# A minibinder on the helical face of a PIN domain

The surface this binder covers is mostly helical, a mix of aliphatic, aromatic, polar and charged side chains with a few adjoining loops. It belongs to a PIN domain-containing protein from unclassified Actinomycetota. The binder has 64 residues, arranged as a leading loop and two helices.

Target sequence: MIFIDTNIFLRYFEREDELVYRKTERLFTEIVNGNVTGISTSLVIAEVIWVLKKFYSWDKEEICNNIELILKTPNIRFKERSILIEAINLYREKNINFIDAYNYFFMRANGIDEIYSFDRDFDELPDIKRLEP

Starting binder sequence: DDDDDDDDDDDYYFSEEDLEKVLKLAVKYYEEYVKSGGKDEKALKRFLRYAGMFALIARYLARR

Backbone model:
């Protein structure tokens, strides 16, 4: 099992260097074929989303389409796959950043219904209560 | 505890629905590229990525 870092996803999504892209395409082919088992993290997914949005100016729909495909890719493991899927769905449909969507579903998955935050975006989410110190 | 620690499952896989979605996206960006008179390089790169994804998913489904 091999860790997949942020730049592997980015070079696959942004085809700036053809030789590097072909290496990433070959890797994903080996993963889908079952010859390589990958693992990654919620932090890597969040970083990919941020870079695609802020550095490459991808619109939200394009980001969500490609992240959903990554999360459905066989033989890439994510410990928090269900939280990530829910977070990407919320990110697509609401005016909320991905990290806040992830934190919301982390709270829901762990039975945490109160949050200290100055971010009023949480006021629009069901079944939680935002608190200010 | 053990179920919470292993959130990966055997049910995550590409489906025929994924193949159809990727095909529609590839067609969409190919048409945008053509409408631009071959000038929209962003649309071309998106088309090529989705075409590659289509081929990858199609080969996966053919092996099942």
């Amino acid at each position: 099992m091999i860790f997949i870092d942020t730049n592997i996803f980015l070079r696959y999504f942004e085809r700036e260097d053809e030789l590097v892209y072909r290496k990433t395409e070959r890797l994903f082919t080996e993963i889908v074929n079952g010859n390589v088992t990958g693992i990654s993290t919620s932090l890597v997914i969040a970083e990919v989303i941020w870079v695609l949005k802020k550095f490459y100016s991808w619109d939200k729909e394009e980001i969500c389409n490609n992240i959903e495909l990554i999360l459905k890719t066989p033989n890439i493991r994510f410990k928090e796959r269900s939280i990530l899927i829910e977070a990407i769905n919320l990110y697509r449909e609401k005016n909320i950043n991905f990290i806040d969507a992830y934190n919301y579903f982390f709270m829901r998955a762990n039975g945490i219904d109160e949050i200290y935050s100055f971010d009023r975006d949480f006021d629009e989410l069901p079944d939680i209560k935002r608190l200010e110190p | 505890d053990d179920d919470d620690d292993d959130d990966d499952d055997d049910d995550y896989y590409f489906s025929e629905e994924d193949l159809e979605k990727v095909l529609k996206l590839a067609v969409k960006y190919y048409e945008e590229y053509v409408k631009s008179g071959g000038k929209d390089e962003k649309a071309l790169k998106r088309f090529l990525r989705y075409a590659g994804m289509f081929a990858l998913i199609a080969r996966y489904l053919a092996r099942r």

All structures and effects described here are computed predictions, and none has been confirmed by experiment. Each variant is made from the best design so far, called the parent, and every change is in the binder.

## The leading loop and the two helices

What does Tyr13→Met/Asp18→Pro/Leu48→Ile/Met53→Glu do to predicted affinity for the target?

Result: It reduces it sharply, and the starting design remains the parent. The variant cannot be placed reliably on the target, so only the old contacts offer clues. Binder Asp18 forms a salt bridge with target Lys72, and binder Met53 rests against target Tyr12 and Leu69. Proline cannot make that bridge, and glutamate brings charge to a hydrophobic contact, but no single change can be blamed.

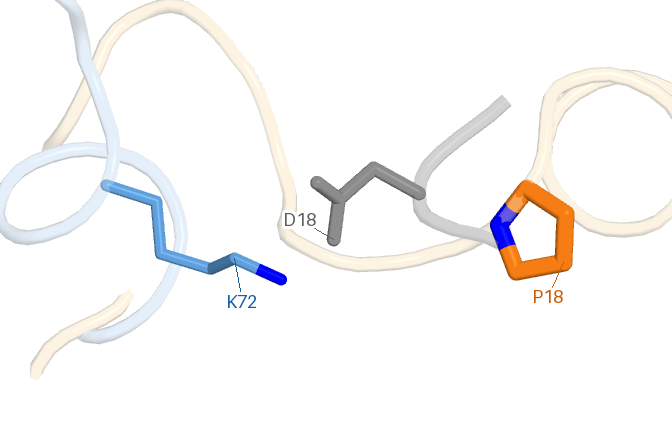
Asp18→Pro near target Lys72, with the variant laid onto the parent's pose, the old side chain gray, the new one orange and the target residue blue. Dashes in these pictures mark polar contacts in a single prediction; the description keeps to bonds found in a majority of the models.

Is the Tyr50→Thr variant predicted to bind more tightly than the parent?

Result: No, far less tightly, so tyrosine stays. From helix 2, binder Tyr50 lies against target Glu62 and hydrogen-bonds to both Glu62 and Asn66. Threonine makes no lasting contact. It also has a hydroxyl, but its side chain is probably too short to deliver that group to these partners.

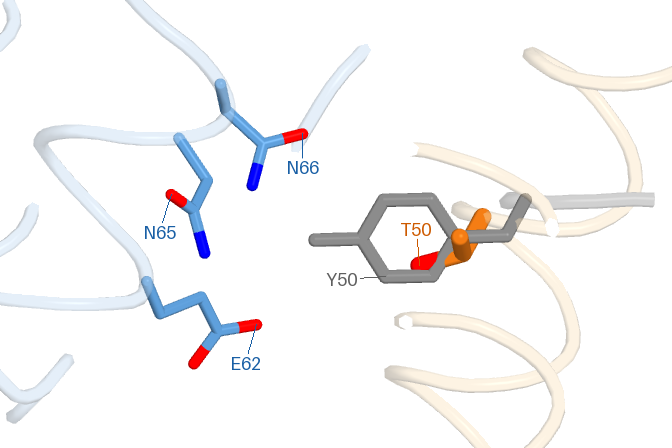
Tyr50→Thr beside target Glu62, Asn65 and Asn66.

Does Asp6→Ala/Tyr12→Phe/Leu25→Asn/Arg63→Lys loosen the binder's modelled hold on the target?

Result: No, the hold is about the same, and the parent is retained. Binder position 6 has no stable contact either way. Binder Phe12 keeps the tyrosine's packing with target Ile85 but not Arg81, and binder Asn25 only grazes target Asn65, where leucine packs. Binder Lys63 hydrogen-bonds to the backbone of target Asn33, the residue that arginine also engages.

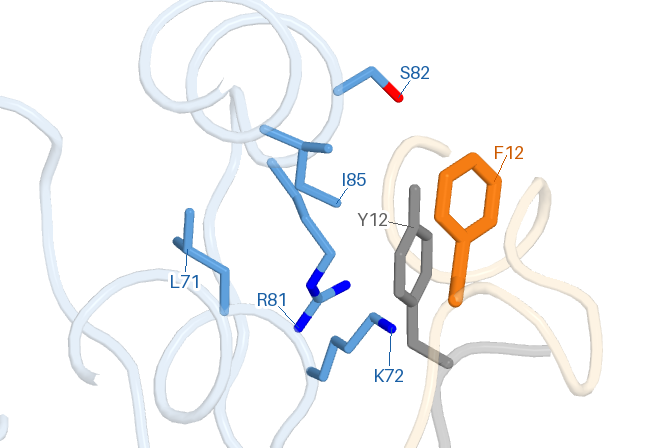
Tyr12→Phe with target Lys72, Arg81 and Ile85.

## Along helix 2

What does Arg59→Ile do to predicted affinity?

Result: It raises it, and this variant becomes the parent. Binder Arg59 has no consistent partner, and isoleucine only brushes target Asn33, so the contacts do not explain the gain. Removing a long, charged side chain that pairs with nothing on the target may matter more than what replaces it.

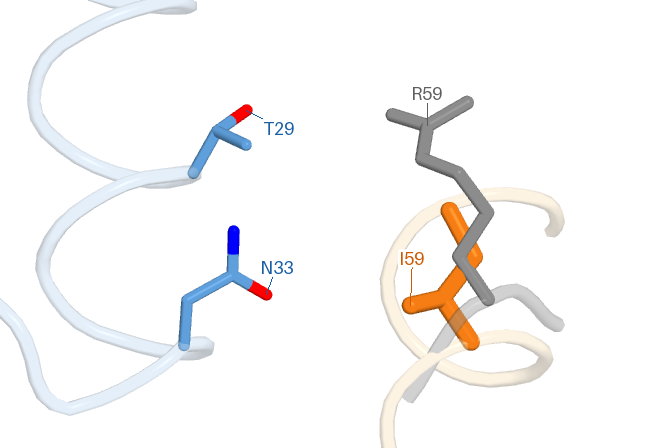
Arg59→Ile near target Thr29 and Asn33.

Is the Arg63→Asn variant expected to bind more tightly than the parent?

Result: No, about as tightly, and the change is not kept. Near the end of helix 2, binder Arg63 hydrogen-bonds to target Asn33, whereas the shorter asparagine finds no regular partner. That bond appears to contribute little.

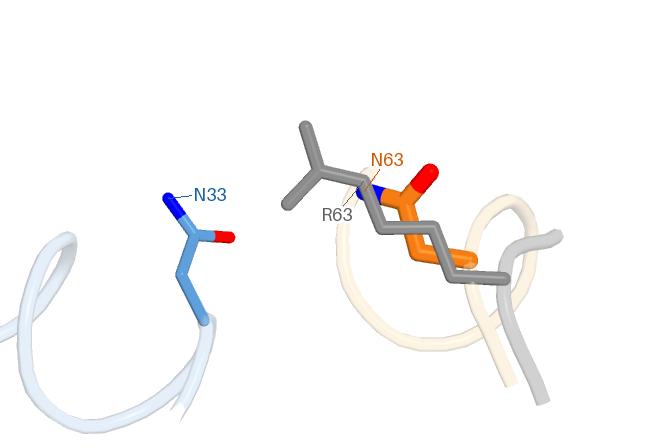
Arg63→Asn near target Asn33.

Does Tyr50→Phe weaken the binder's predicted hold?

Result: Yes, greatly, and the parent stands. Phenylalanine keeps the ring but lacks the hydroxyl, so the hydrogen bonds to target Glu62 and Asn66 vanish and the ring settles against target Leu69. Binder Phe14 also loses its backbone hydrogen bond to target Lys72. Together with the threonine variant, this suggests that the site needs both tyrosine's reach and its polar tip.

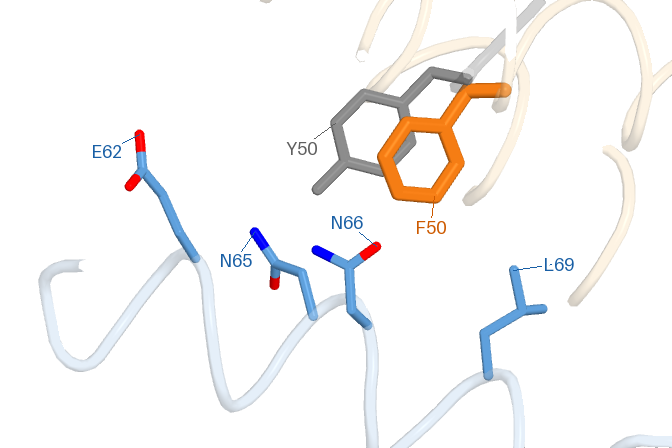
Tyr50→Phe among target Glu62, Asn65, Asn66 and Leu69.

What does Met53→Trp do to computed affinity?

Result: It raises it, and Trp53 is carried forward with Ile59. Tryptophan keeps methionine's contacts with target Tyr12 and Leu69, extends to target Phe13 and Ile70, and hydrogen-bonds to target Asn66. Its broad ring probably fills this hydrophobic patch better, while its NH suits the polar edge.

Nearby, binder Arg46 gains a salt bridge to target Asp59 and binder Tyr50 a hydrogen bond to target Asn65, although binder Leu25 and Arg49 give up some contacts.

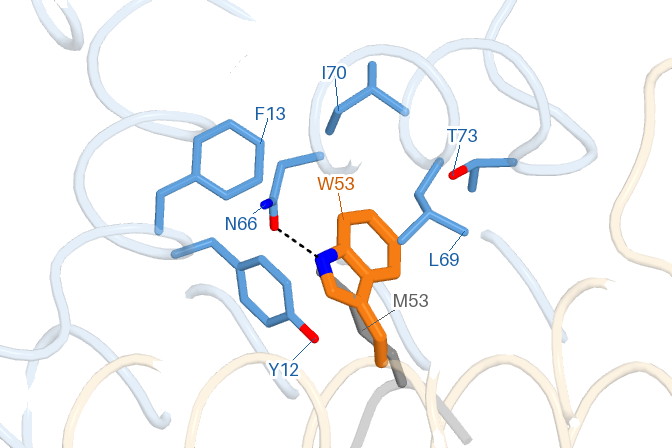
Met53→Trp among target Tyr12, Phe13, Asn66, Leu69 and Ile70.

## The rim and the middle of the interface

Is the Tyr12→Phe/Tyr13→Trp/Lys45→Asn/Arg63→Glu variant predicted to bind more tightly than the parent?

Result: No, about as tightly, so none of these changes is adopted. In the binder's loop, Trp13 spreads over target Lys72, Thr73, Pro74 and Arg81, where tyrosine meets only Pro74. However, binder position 12 loses its packing with target Arg81 and Ile85, position 45 its faint contact with target Glu14, and position 63 its hydrogen bond to target Asn33. Gains and losses may cancel, or all may be minor.

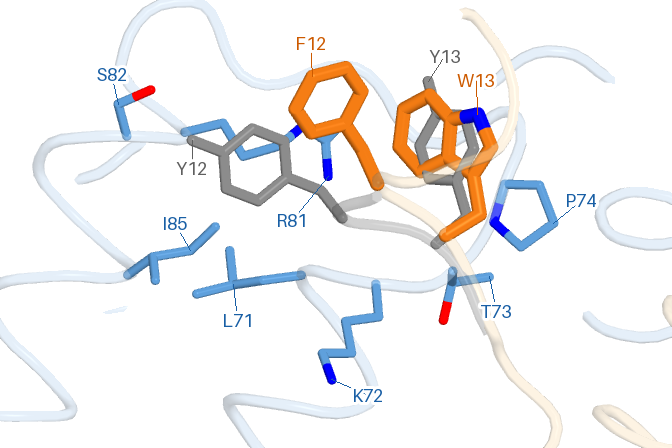
Tyr13→Trp and Tyr12→Phe with target Lys72, Thr73, Pro74, Arg81 and Ile85.

Does Lys21→Ser reduce how well the binder is expected to hold on?

Result: No, the hold is essentially unaffected, and the parent keeps lysine. On helix 1, binder Lys21 forms a salt bridge with target Glu68 but also sits near the positive target Arg92. Serine engages neither, so it may shed an attraction and a repulsion together.

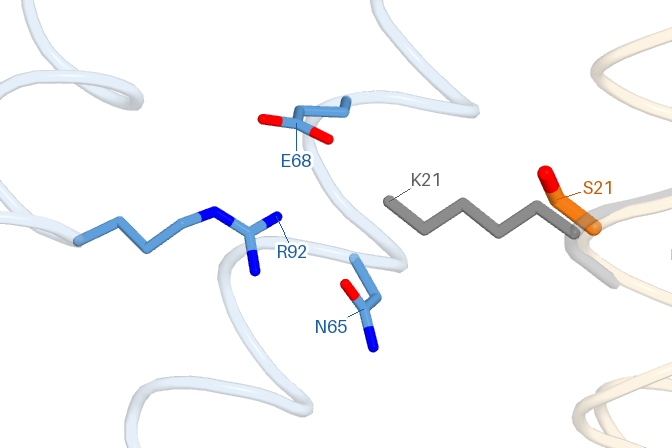
Lys21→Ser near target Asn65, Glu68 and Arg92.

What does Trp53→Glu do to predicted affinity?

Result: It reduces it, so tryptophan stays. Glutamate touches and hydrogen-bonds to target Tyr12 but loses target Phe13, Asn66, Leu69 and Ile70. The binder shifts, and its Arg49 no longer lies against target Phe13 and Trp58. A smaller, charged side chain seems a poor match for this largely nonpolar patch, even with a hydrogen bond of its own.

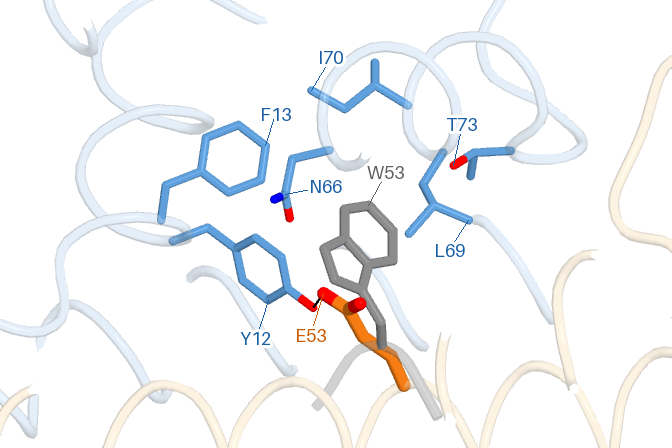
Trp53→Glu among target Tyr12, Phe13, Asn66, Leu69 and Ile70.

Is the Lys21→Arg variant modelled as binding more tightly than the parent?

Result: No, about as tightly, and it is set aside. Arginine preserves the salt bridge to target Glu68 and still has a positive neighbour, now target Lys72 instead of Arg92. With lysine, serine and arginine faring alike, this position appears permissive.

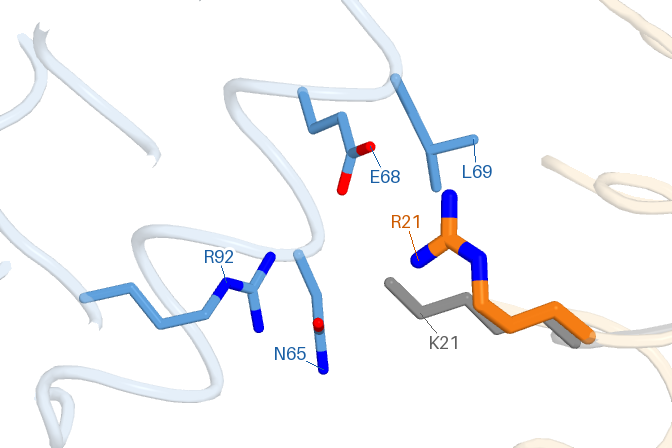
Lys21→Arg near target Asn65, Glu68, Leu69 and Arg92.

Does Ile59→Gln loosen the predicted hold?

Result: No, the hold is much the same, and isoleucine remains. Binder Ile59 skims target Thr29, Val32 and Asn33, while glutamine skims only Thr29. Since a neutral polar residue serves about as well as a hydrophobic one, the earlier gain here plausibly comes from losing arginine.

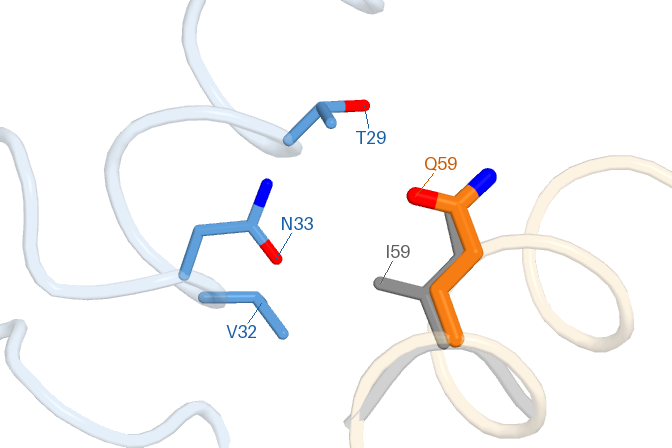
Ile59→Gln near target Thr29, Val32 and Asn33.

## The loop and the helix faces

What does Tyr12→Leu/Leu48→Gln/Gly52→Ala/Arg63→Ser do to computed affinity?

Result: It raises it, and all four changes pass into the parent. Binder Leu12 keeps contact with target Arg81 but not Ile85, and binder Ser63 lets go of target Asn33. As before, binder position 48 only grazes target Arg15, and position 52 target Tyr12 and Tyr21.

These contacts do not account for the gain. Alanine may steady helix 2 better than glycine, and among other shifts, binder Arg46 gains a salt bridge to target Glu62 and binder Arg49 a hydrogen bond to the backbone of target Phe13. Credit belongs only to the combination.

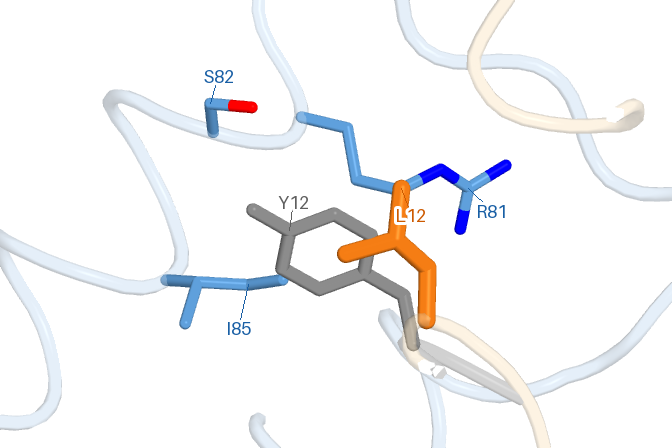
Tyr12→Leu with target Arg81, Ser82 and Ile85.

Is the Tyr13→Gln/Tyr29→Phe/Tyr50→Asn/Leu56→Arg variant expected to bind more tightly than the parent?

Result: No, far less tightly, and it is dropped. Binder Gln13 loses the packing with target Pro74, binder Phe29 a slight contact with target Glu62, and binder Asn50 every bond to target Glu62, Asn65 and Asn66. Binder Arg56 trades most of leucine's packing for hydrogen bonds to target Tyr12 and Thr29 and a salt bridge to target Glu25. Earlier single changes make the loss of Tyr50 a likely cause, though the others may contribute.

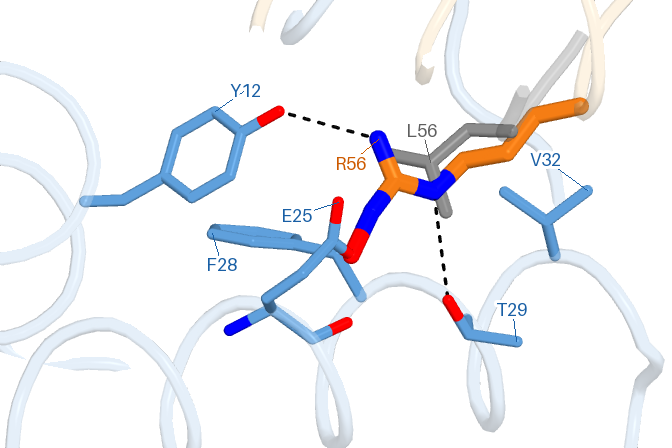
Leu56→Arg among target Tyr12, Glu25, Phe28, Thr29 and Val32.

Does Leu56→Phe weaken the modelled hold?

Result: Yes, the hold is reduced, so leucine stays. From helix 2, binder Leu56 nestles against target Tyr12, Phe28, Thr29 and Val32. Phenylalanine meets the same residues and target Glu25 too, so lost contacts are not the explanation. Its larger, flat ring may fit the space less comfortably.

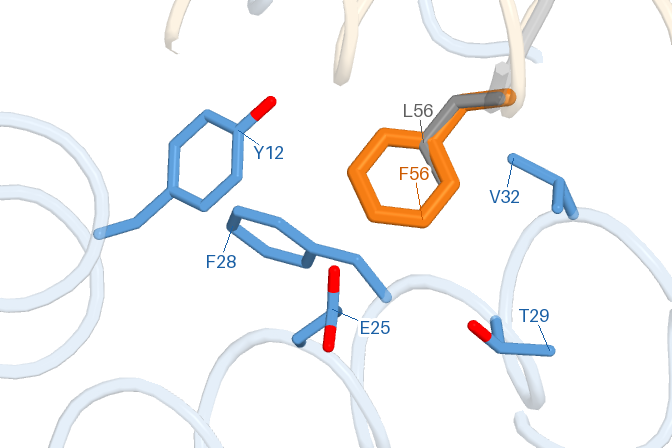
Leu56→Phe among target Tyr12, Glu25, Phe28, Thr29 and Val32.

What does Asp18→Thr do to predicted affinity?

Result: It leaves it about the same, and the parent is unchanged. On helix 1, threonine gives up aspartate's salt bridge and packing with target Lys72, making only glancing contact with that residue and target Leu69. The bridge therefore seems dispensable.

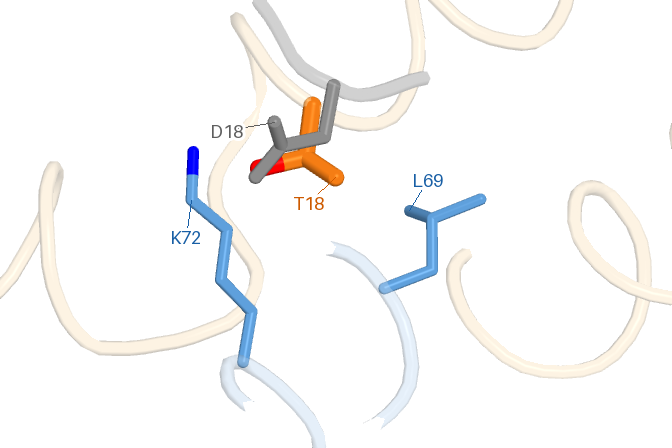
Asp18→Thr near target Leu69 and Lys72.

## The whole interface

The best design overall carries Tyr12→Leu/Leu48→Gln/Gly52→Ala/Met53→Trp/Arg59→Ile/Arg63→Ser. It is predicted to bind far better than the starting design, and its interface is modelled with confidence.

Final binder sequence: DDDDDDDDDDDLYFSEEDLEKVLKLAVKYYEEYVKSGGKDEKALKRFQRYAAWFALIAIYLASR

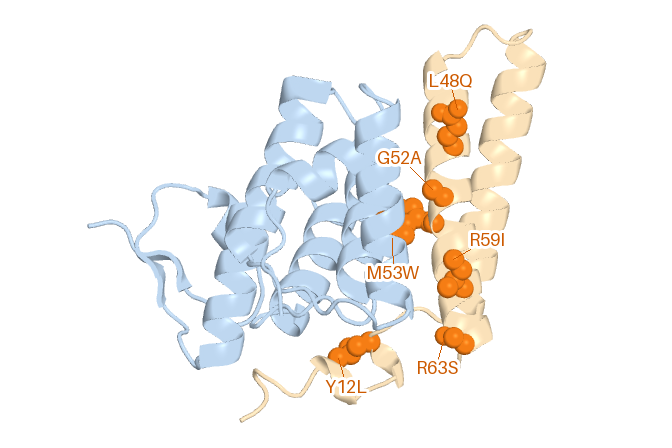
The final complex, with the target pale blue, the binder pale orange and the side chains that differ from the start as orange spheres.

The predictions favor an interface carried by binder positions 50, 53 and 56 on helix 2. Position 50 calls for tyrosine, which reaches and hydrogen-bonds to target Glu62, Asn65 and Asn66. Position 53 does best with tryptophan, covering target Tyr12, Phe13, Leu69 and Ile70 while bonding to Asn66. Position 56 prefers leucine to phenylalanine against target Tyr12, Phe28, Thr29 and Val32.

Around them, binder Phe14, Val22 and Tyr60 add packing, and binder Arg46 and Arg49 add polar contacts, although no variant tests these directly. Binder positions 18, 21 and 63 tolerate losing their salt bridges or hydrogen bonds, and position 59 does better with neutral isoleucine or glutamine than with arginine. Binder Leu12, Gln48, Ala52 and Ser63 are favored as a group.

The predictions argue against shortening Tyr50 or removing its hydroxyl, putting a negative charge at position 53, or swapping Leu56 for a bulkier ring.